# Tuning a nanobody against a fungal 14-3-3 domain protein

The target was a 14-3-3 domain-containing protein from Sclerotiniaceae.

Target sequence: MSSRIEENKYEIMDIIIRINHAENEIRENTLQIEQIMASGVVTQEEDYTVRTCRTLIKFSNGQLASYKYYLSWCLCAEGISDEERIEAERKAYLLHQAAWACLQA

Starting nanobody, numbered sequentially along the chain: QVQLVESGGGLVQAGDSLRLACAASGITFSSLDMGWFRQAPGKEREYIARISFSGRVTYYADSVKGRYTISRDNAKNTAYLQMNSLKPEDTANYYCAADLWMSKHGVGENPNYWGQGTQVTVSS

In silico complex, binder last:
């Protein structure tokens, strides 16, 4: 049994919750786009809403990529050094920040 | 509009304890990682503590490890920094910060939400 997984237990619990949150955001925004587009006539206000939803989906996908990358390292088999895990978190965090920065541009 | 408001700073003597608070509004607090930074005159900003949205995972810089404790009370939308055994070198402006994800290793930190800062001065 890998003691690494037990040490990472709370990290794994938190990151799974973040993944579920990001997936739910993608689903909700996708449904809203579909409902607006199904009406056939899109007002200026509805067009703004669709653009906002698409931006949030893009951001949520960026989050999801970073969280899944980090989770894979938390679940790695024995033989991964602490320094490698720290570097994996640093990379995942930078990907998350890049997704946020694109949202602000 | 998201707001983070720090309180609890002041003038204390070496060896004293002090508790900072950071109240959050305008966002779901339970979704935020919370952190504390400090900046002393003429020095770069230092990431000193972090607590995950769930309260399960914490980080402390080596400079404060063992003396500072970060905590959160989600019912009050507030994060706390308990500072014990204060030294003159702890003198700084202390900033509360928050984001959906803050790194637990303190590298490349640029959280999206910041408080205005609260001054802590530790006299010898």
């Amino acid at each position: 049994m890998s003691s690494r997984i037990e040490e990472n237990k709370y990290e794994i619990m938190d990151i799974i919750i973040r993944i579920n949150h990001a997936e739910n955001e993608i689903r909700e925004n996708t449904l809203q786009i579909e409902q607006i587009m199904a009406s056939g006539v899109v007002t200026q206000e509805e067009d703004y809403t669709v653009r906002t939803c698409r931006t949030l989906i893009k951001f949520s996908n960026g989050q999801l990529a970073s969280y899944k990358y980090y989770l894979s390292w938390c679940l790695c088999a024995e033989g991964i050094s602490d320094e490698e895990r720290i570097e994996a978190e640093r990379k995942a965090y930078l990907l998350h920040q890049a997704a946020w920065a694109c949202l602000q541009a | 509009q998201v707001q983070l408001v720090e309180s609890g700073g002041g003038l204390v003597q070496a060896g004293d304890s002090l508790r900072l608070a950071c109240a959050a509004s305008g966002i779901t607090f339970s979704s935020l990682d919370m952190g504390w930074f400090r900046q002393a005159p003429g020095k770069e900003r230092e990431y000193i503590a972090r607590i995950s949205f769930s309260g399960r995972v914490t980080y402390y810089a080596d400079s404060v490890k063992g003396r500072y404790t970060i905590s959160r009370d989600n019912a009050k939308n507030t994060a706390y920094l308990q500072m014990n055994s204060l030294k003159p070198e702890d003198t700084a402006n202390y900033y509360c910060a928050a984001d959906l994800w803050m790194s637990k290793h303190g590298v490349g930190e640029n959280p999206n939400y910041w408080g205005q800062g609260t001054q802590v001065t530790v006299s010898s």

All structures and effects on binding described here came from computational prediction, and none was measured in a laboratory.

## Target Arg18 and the center of CDR3

The first trial changed binder aspartate 33 to tyrosine, serine 103 to glycine and asparagine 112 to glutamine. Asp33 had formed a salt bridge with target Arg18, Ser103 had rested against target Tyr93, and Asn112 had touched and hydrogen-bonded to target Trp100. Introducing these mutations sharply decreased predicted affinity, so the starting design remained the running best. The variant could not be placed reliably on the target. Losing the negative charge opposite Arg18 was a plausible cause, though the mutations could not be judged separately.

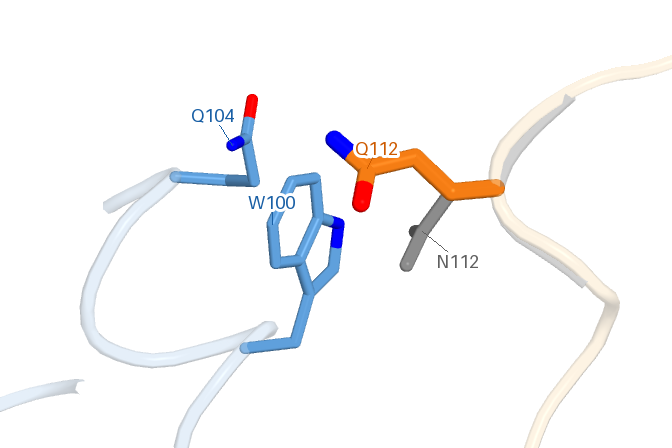
Asparagine 112 to glutamine, overlaid on the earlier pose near target Trp100 and Gln104, with the old side chain gray, the new one orange and target residues blue. Only one of the repeated predictions is pictured each time, with dashes for its possible hydrogen bonds; the text counts only contacts that most of the models share.

The second trial changed binder tryptophan 101 to valine and asparagine 112 to tyrosine. Asn112 had sat against target Trp100, while Trp101 had nestled among target Ile15, Arg18, Ser66, Tyr67, Tyr70, Ala92, Tyr93 and His96. The thing to know about this pair was that it greatly weakened the modelled interaction. No dependable binding arrangement emerged. Valine was probably too small to fill a pocket that had held tryptophan's broad ring, although the new tyrosine may also have contributed.

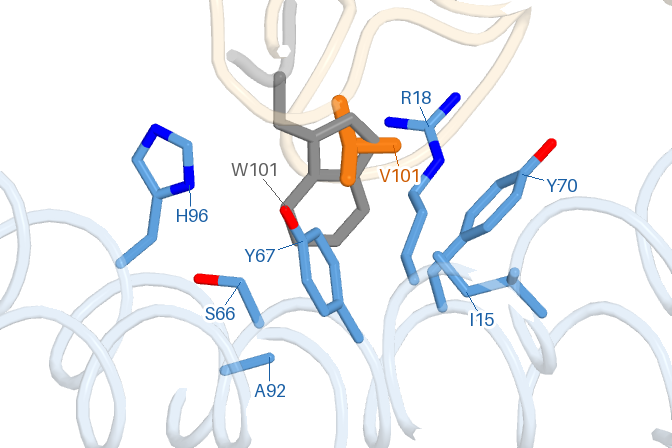
Tryptophan 101 to valine, with target Ile15, Arg18, Ser66, Tyr67, Tyr70, Ala92 and His96.

The third trial changed binder leucine 100 to asparagine, tryptophan 101 to leucine and serine 103 to alanine. Beside the pocket-filling Trp101, Leu100 had touched target Phe59 and made a backbone hydrogen bond to target Arg18, and Ser103 had met target Tyr93. Taken together, the mutations appeared to strongly disfavor predicted binding. Asn100 kept the backbone bond but lost Phe59, Leu101 reached only target Tyr67, and Ala103 lay against target Tyr70. New polar contacts, including a salt bridge from binder Arg50 to target Glu11, apparently could not replace the lost hydrophobic packing.

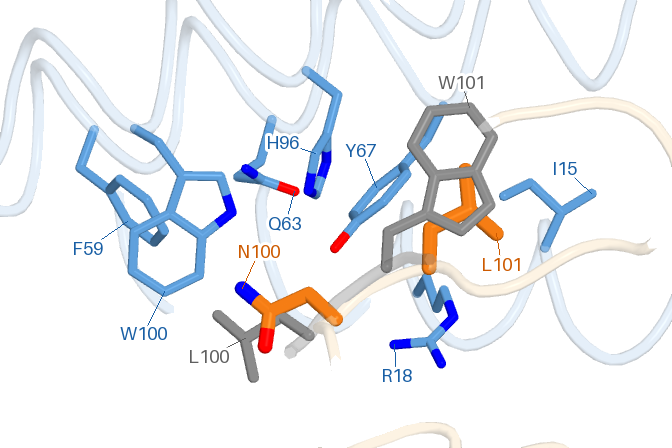
Tryptophan 101 to leucine and leucine 100 to asparagine, among target residues including Ile15, Arg18, Phe59 and Tyr67.

## CDR1 and the helix from target Asp14 to Glu25

The fourth trial changed binder serine 31 to arginine and glycine 106 to aspartate. Neither original residue had made consistent contact with the target. Introducing the pair increased predicted affinity, and this variant became the running best. Arg31 lay against target His21 and formed a salt bridge with target Glu25, while Asp106 found no lasting partner and binder Ser103 left target Tyr93. A long, positive side chain reaching an unused acidic residue was the likeliest explanation, but Arg31 was not tested alone.

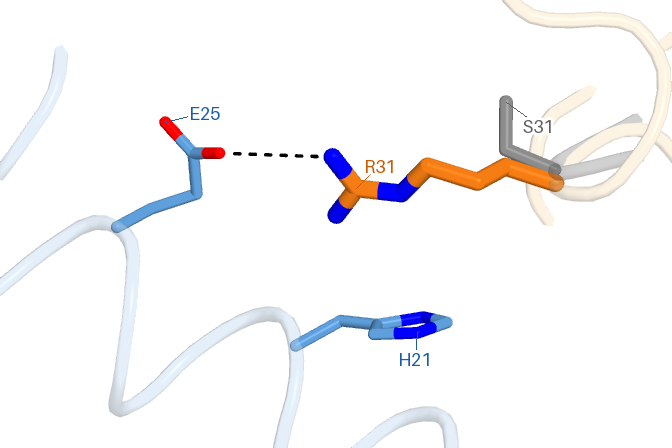
Serine 31 to arginine, with target His21 and Glu25.

The fifth trial changed binder serine 52 to glycine, serine 103 to methionine and lysine 104 to glycine. Ser52 had hydrogen-bonded to target Asp14, and Ser103, in the running best, to target Glu89. Lys104 had touched target Glu11, sat near target Arg85 and made a backbone hydrogen bond to Glu89. This combination greatly weakened the predicted interaction and was dropped. The binder shifted, Met103 settled against Asp14, and the glycines only grazed the target. Removing polar side chains while making the loops more flexible may have loosened the hold on these acidic residues.

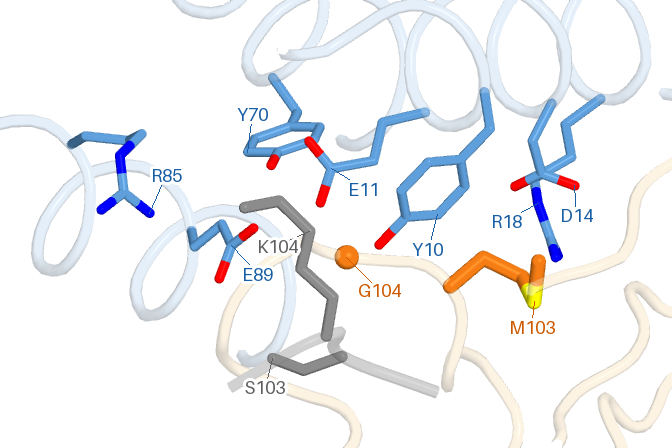
Lysine 104 to glycine and serine 103 to methionine, near target residues including Glu11, Asp14, Tyr70 and Glu89.

The sixth trial changed binder serine 52 to alanine, leucine 100 to methionine and proline 111 to phenylalanine. Ser52 had bonded to target Asp14, Leu100 had leaned on target Phe59 and Trp100, and Pro111 had just brushed target Tyr93. Taken as a set, the mutations appeared to disfavor modelled binding. Met100 preserved leucine's contacts, including the backbone bond to target Arg18, and Phe111 pressed against Tyr93. However, Ala52 had no hydroxyl to offer Asp14, and binder Ser54 lost its bond there too. Those polar losses may have outweighed the added packing.

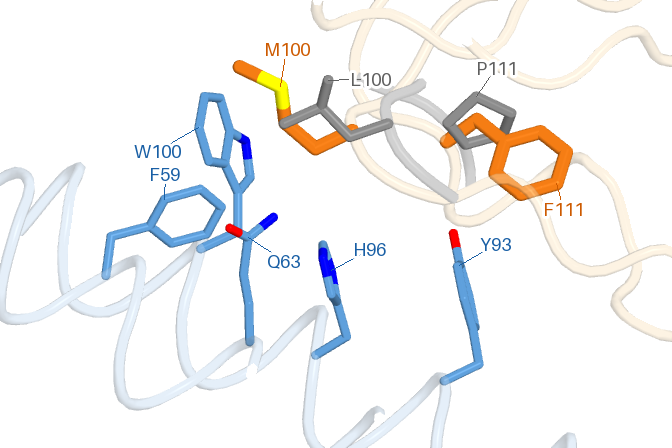
Leucine 100 to methionine and proline 111 to phenylalanine, with target Phe59, Gln63, Tyr93, His96 and Trp100.

The seventh trial changed binder phenylalanine 53 to histidine and valine 107 to proline. Phe53 had covered target Asp14, Ile17 and Arg18, and Val107 had touched target Arg90 and Tyr93. Introducing both decreased computed affinity. His53 stayed against Ile17 and Arg18 and hydrogen-bonded to the backbone of Asp14, but Pro107 lost steady contact. Binder Arg56 also lost its salt bridge to Asp14, while binder Lys104 gained one to target Glu11. Either a more polar ring beside Ile17 or the missing valine contacts could have explained the decline.

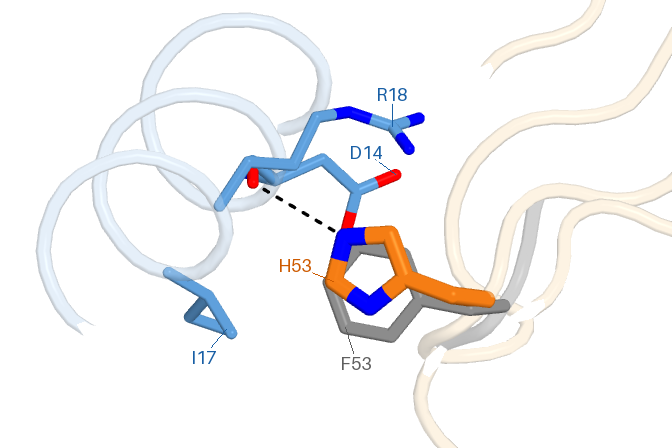
Phenylalanine 53 to histidine, with target Asp14, Ile17 and Arg18.

The eighth trial changed binder leucine 32 to tyrosine, at a position with no persistent target contact. Taken on its own, the mutation appeared to favor predicted binding, and it joined Arg31 and Asp106 in the running best. Tyr32 made no persistent contact either, and binder Glu109 lost a hydrogen bond to target Tyr93. The contacts did not explain the gain, though an effect on the shape of CDR1 was conceivable.

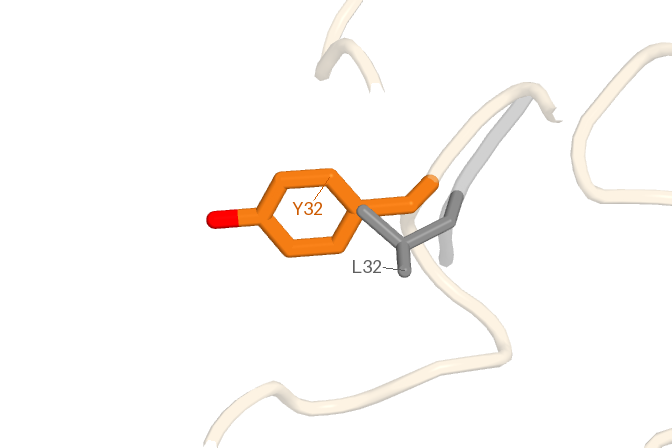
Leucine 32 to tyrosine, with no target residue near enough to draw.

## The charged contacts around target Asp14 and Arg18

The ninth trial changed binder arginine 31 to proline, arginine 56 to lysine and asparagine 112 to glycine. Arg31 had engaged target His21 and Glu25, Arg56 had touched target Tyr10 and Met13 while pairing with target Asp14, and Asn112 had met target Trp100. The thing to know about this set was that it severely weakened the predicted interaction. Pro31 and Gly112 held no steady contacts, and Lys56 merely skimmed target Met13 and Ile17. Losing several parts of the interface at once probably accounted for the drop.

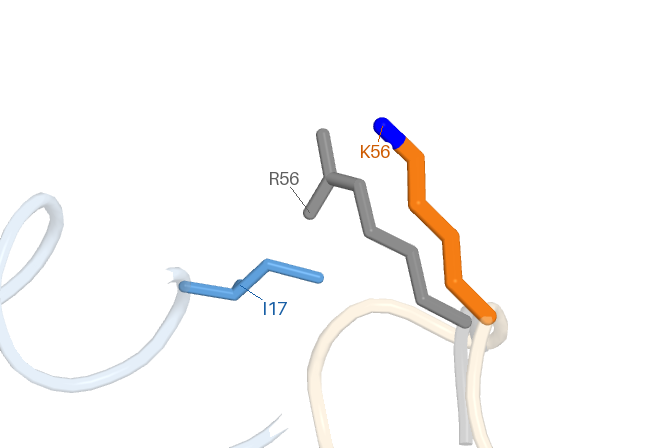
Arginine 56 to lysine near target Ile17, with the old binder overlaid on the new pose.

The tenth trial changed binder aspartate 33 to glutamate and serine 52 to arginine. The original residues had been partners of target Arg18 and Asp14, respectively. Introducing the pair greatly decreased predicted affinity. Glu33 still formed the salt bridge, and Arg52 made new ones with target Glu11 and Glu89. But Arg52 gave up the Asp14 hydrogen bond and brought positive charge close to Arg18. Repulsion and crowding by the longer side chains may have cost more than the new bridges offered.

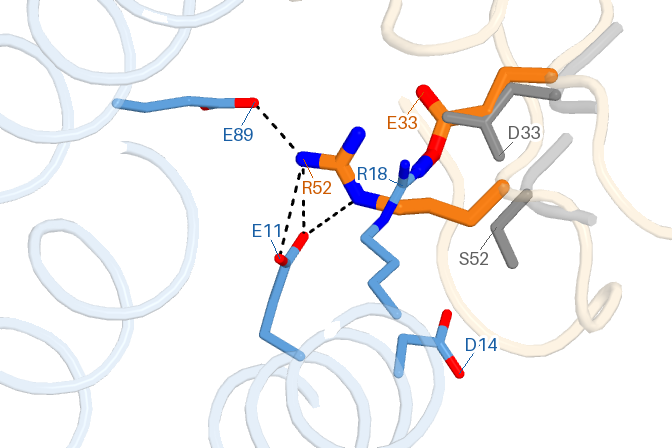
Serine 52 to arginine and aspartate 33 to glutamate, with target Glu11, Asp14, Arg18 and Glu89.

The eleventh trial changed binder phenylalanine 53 to tyrosine, valine 57 to threonine and proline 111 to glutamate. Phe53 had lain across target Asp14, Ile17 and Arg18, Val57 against target Tyr10 and Glu11, and Pro111 at the edge of target Tyr93. Taken together, the mutations appeared to heavily disfavor computed binding. The modelled placement was too uncertain to read contacts from. Each mutation made a nonpolar side chain more polar, but which one mattered remained unclear.

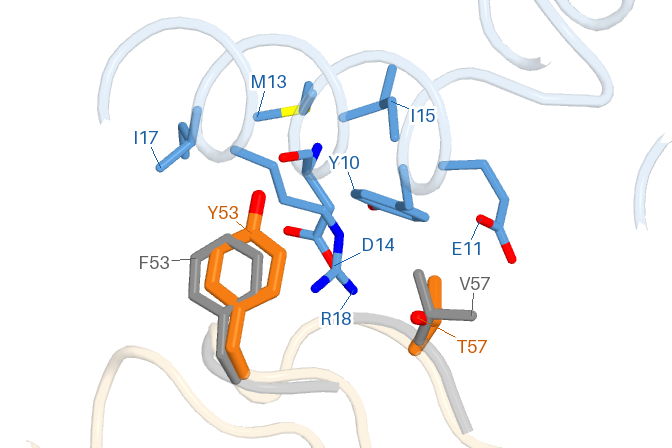
Phenylalanine 53 to tyrosine and valine 57 to threonine, overlaid on the earlier pose near target residues including Tyr10, Glu11, Asp14, Ile17 and Arg18.

The twelfth trial changed binder lysine 104 to arginine, proline 111 to leucine and tyrosine 113 to histidine. Lys104 had formed a salt bridge with target Glu11 and a backbone hydrogen bond to target Glu89. Pro111 had grazed target Tyr93, and Tyr113 had rested on target Trp100. This set left the modelled interaction much weaker. Arg104 hydrogen-bonded to target Asn8 and Tyr70 and moved its salt bridge to Glu89, while Leu111 and His113 made only glancing contact. Binder Trp101 lost touch with target Ile15 and Ser66, suggesting that a poorer fit in the pocket outweighed the added bonds.

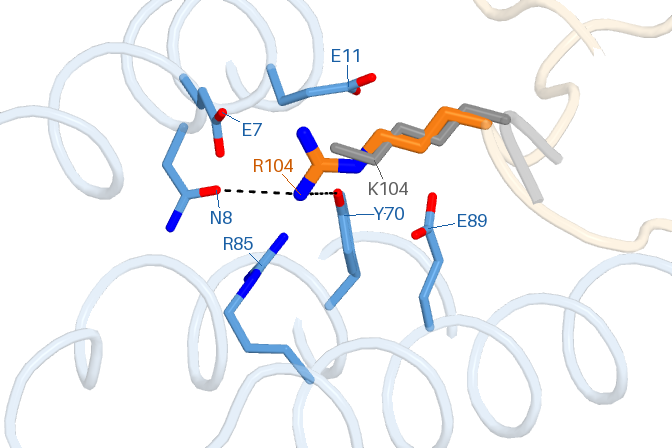
Lysine 104 to arginine, with target Glu7, Asn8, Glu11, Tyr70, Arg85 and Glu89.

The thirteenth trial changed only binder aspartate 33 to glutamine, replacing the salt-bridge partner of target Arg18. Introducing it sharply decreased predicted affinity, and no trustworthy pose remained. Glutamine can form hydrogen bonds but carries no charge. Asp33 may therefore have mattered both for attracting Arg18 and for offsetting the nearby positive charge of binder Arg50. This single mutation also suggested that replacing Asp33 could have been enough to explain the first trial.

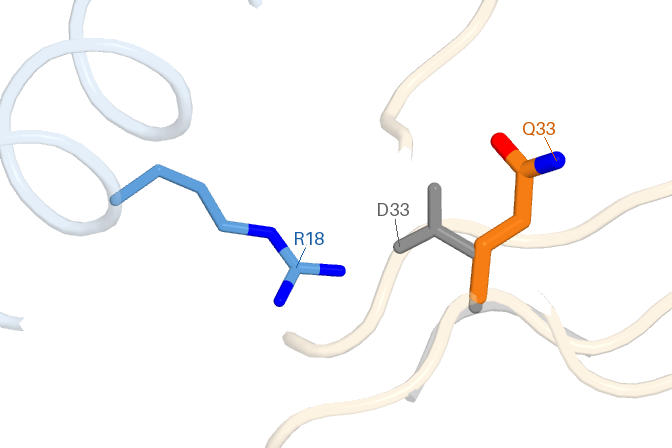
Aspartate 33 to glutamine, with target Arg18.

## CDR2, CDR3 and target Glu11 and Glu89

The fourteenth trial changed binder valine 57 to arginine. Valine had sat against target Tyr10 and Glu11. The thing to know about this mutation was that it weakened the predicted interaction. Arg57 retained Tyr10 and formed a salt bridge with Glu11, but binder Lys104 stopped packing against that glutamate. The arginine may simply have competed for a partner that was already occupied.

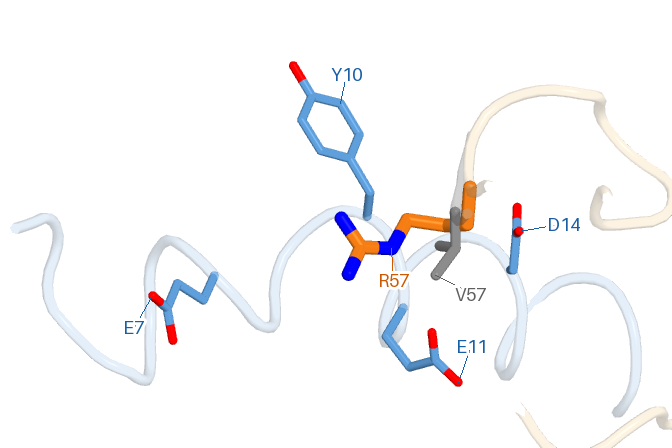
Valine 57 to arginine, with target Glu7, Tyr10, Glu11 and Asp14.

The fifteenth trial changed binder phenylalanine 53 to leucine, aspartate 99 to threonine and serine 103 to threonine. Phe53 had covered target Asp14, Ile17 and Arg18, while Asp99 had hydrogen-bonded to target Tyr93, which Ser103 also touched. Taken as a group, the mutations appeared to disfavor predicted binding. Leu53 kept the same neighbors and Thr103 touched target Glu89 and Tyr93, but Thr99 lost the hydrogen bond. That loss, or a less snug fit without the flat aromatic ring, may have been responsible.

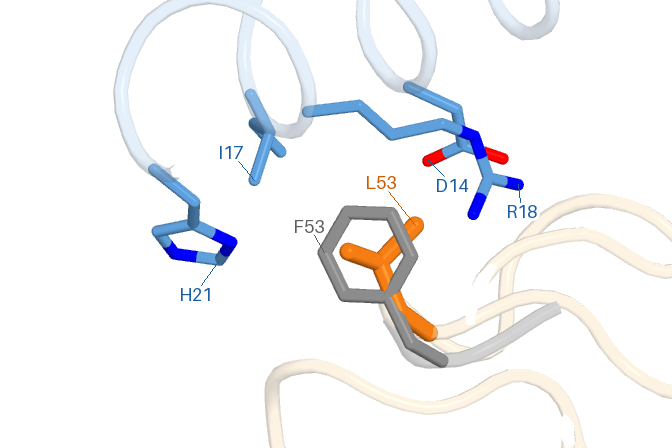
Phenylalanine 53 to leucine, with target Asp14, Ile17, Arg18 and His21.

The sixteenth trial changed binder arginine 56 to asparagine, valine 57 to alanine and histidine 105 to arginine. Arg56 had touched target Tyr10 and Met13 and paired with target Asp14. Val57 had met target Tyr10 and Glu11, and His105 had lain against target Ile86 and hydrogen-bonded to target Glu89. Introducing these mutations increased predicted affinity, and all three entered the running best.

Asn56 kept only Tyr10, so the old salt bridge was dispensable in this combination, and Ala57 kept valine's contacts. Arg105 stayed against Ile86 and formed a salt bridge with Glu89, despite approaching the positive target Arg85. Binder Arg50 also paired with Glu11, and binder Lys104 hydrogen-bonded to target Asn8. Better charge pairing at the glutamates was a plausible reason, though no single mutation could take the credit.

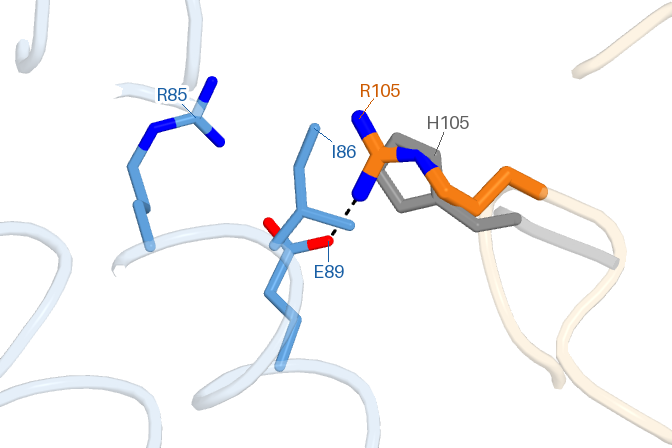
Histidine 105 to arginine, with target Arg85, Ile86 and Glu89.

## The whole interface

The sixteenth trial gave the best design overall, carrying Arg31, Tyr32, Asn56, Ala57, Arg105 and Asp106. It was predicted to bind far better than the starting nanobody, with a confidently modelled interface.

Final sequence: QVQLVESGGGLVQAGDSLRLACAASGITFSRYDMGWFRQAPGKEREYIARISFSGNATYYADSVKGRYTISRDNAKNTAYLQMNSLKPEDTANYYCAADLWMSKRDVGENPNYWGQGTQVTVSS

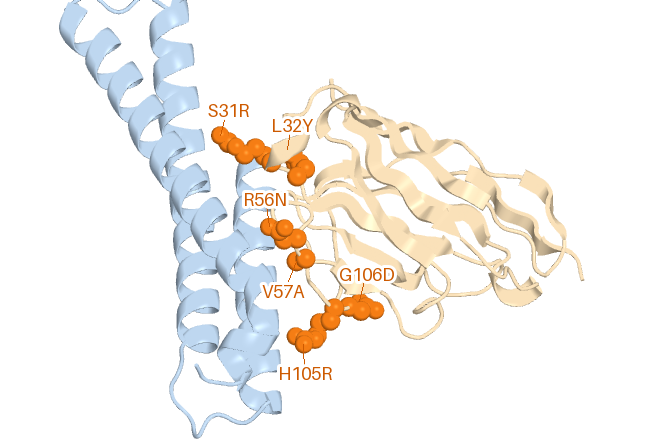
The final complex, with the target pale blue, the binder pale orange and side chains that differ from the start as orange spheres.

The predictions favored a binder with aspartate at 33 facing target Arg18, and a large aromatic at 101 filling the pocket around target Tyr67, Tyr70 and Tyr93. Around these, they favored small hydroxyl side chains at binder positions 52 and 54 for target Asp14, phenylalanine at 53 over target Ile17, and a hydrophobic residue at 100 against target Phe59. Positive side chains suited binder position 31, opposite target Glu25, and positions 104 and 105, near target Glu89. Tyrosine at 32 helped without steady target contact.

The predictions argued against neutralizing binder Asp33, shrinking Trp101, replacing Ser52 or putting arginine at 57, though only positions 33 and 57 among these were tested singly. Extra salt bridges did not rescue variants that disturbed the central contacts. The favored designs kept that center intact and added complementary charge around it.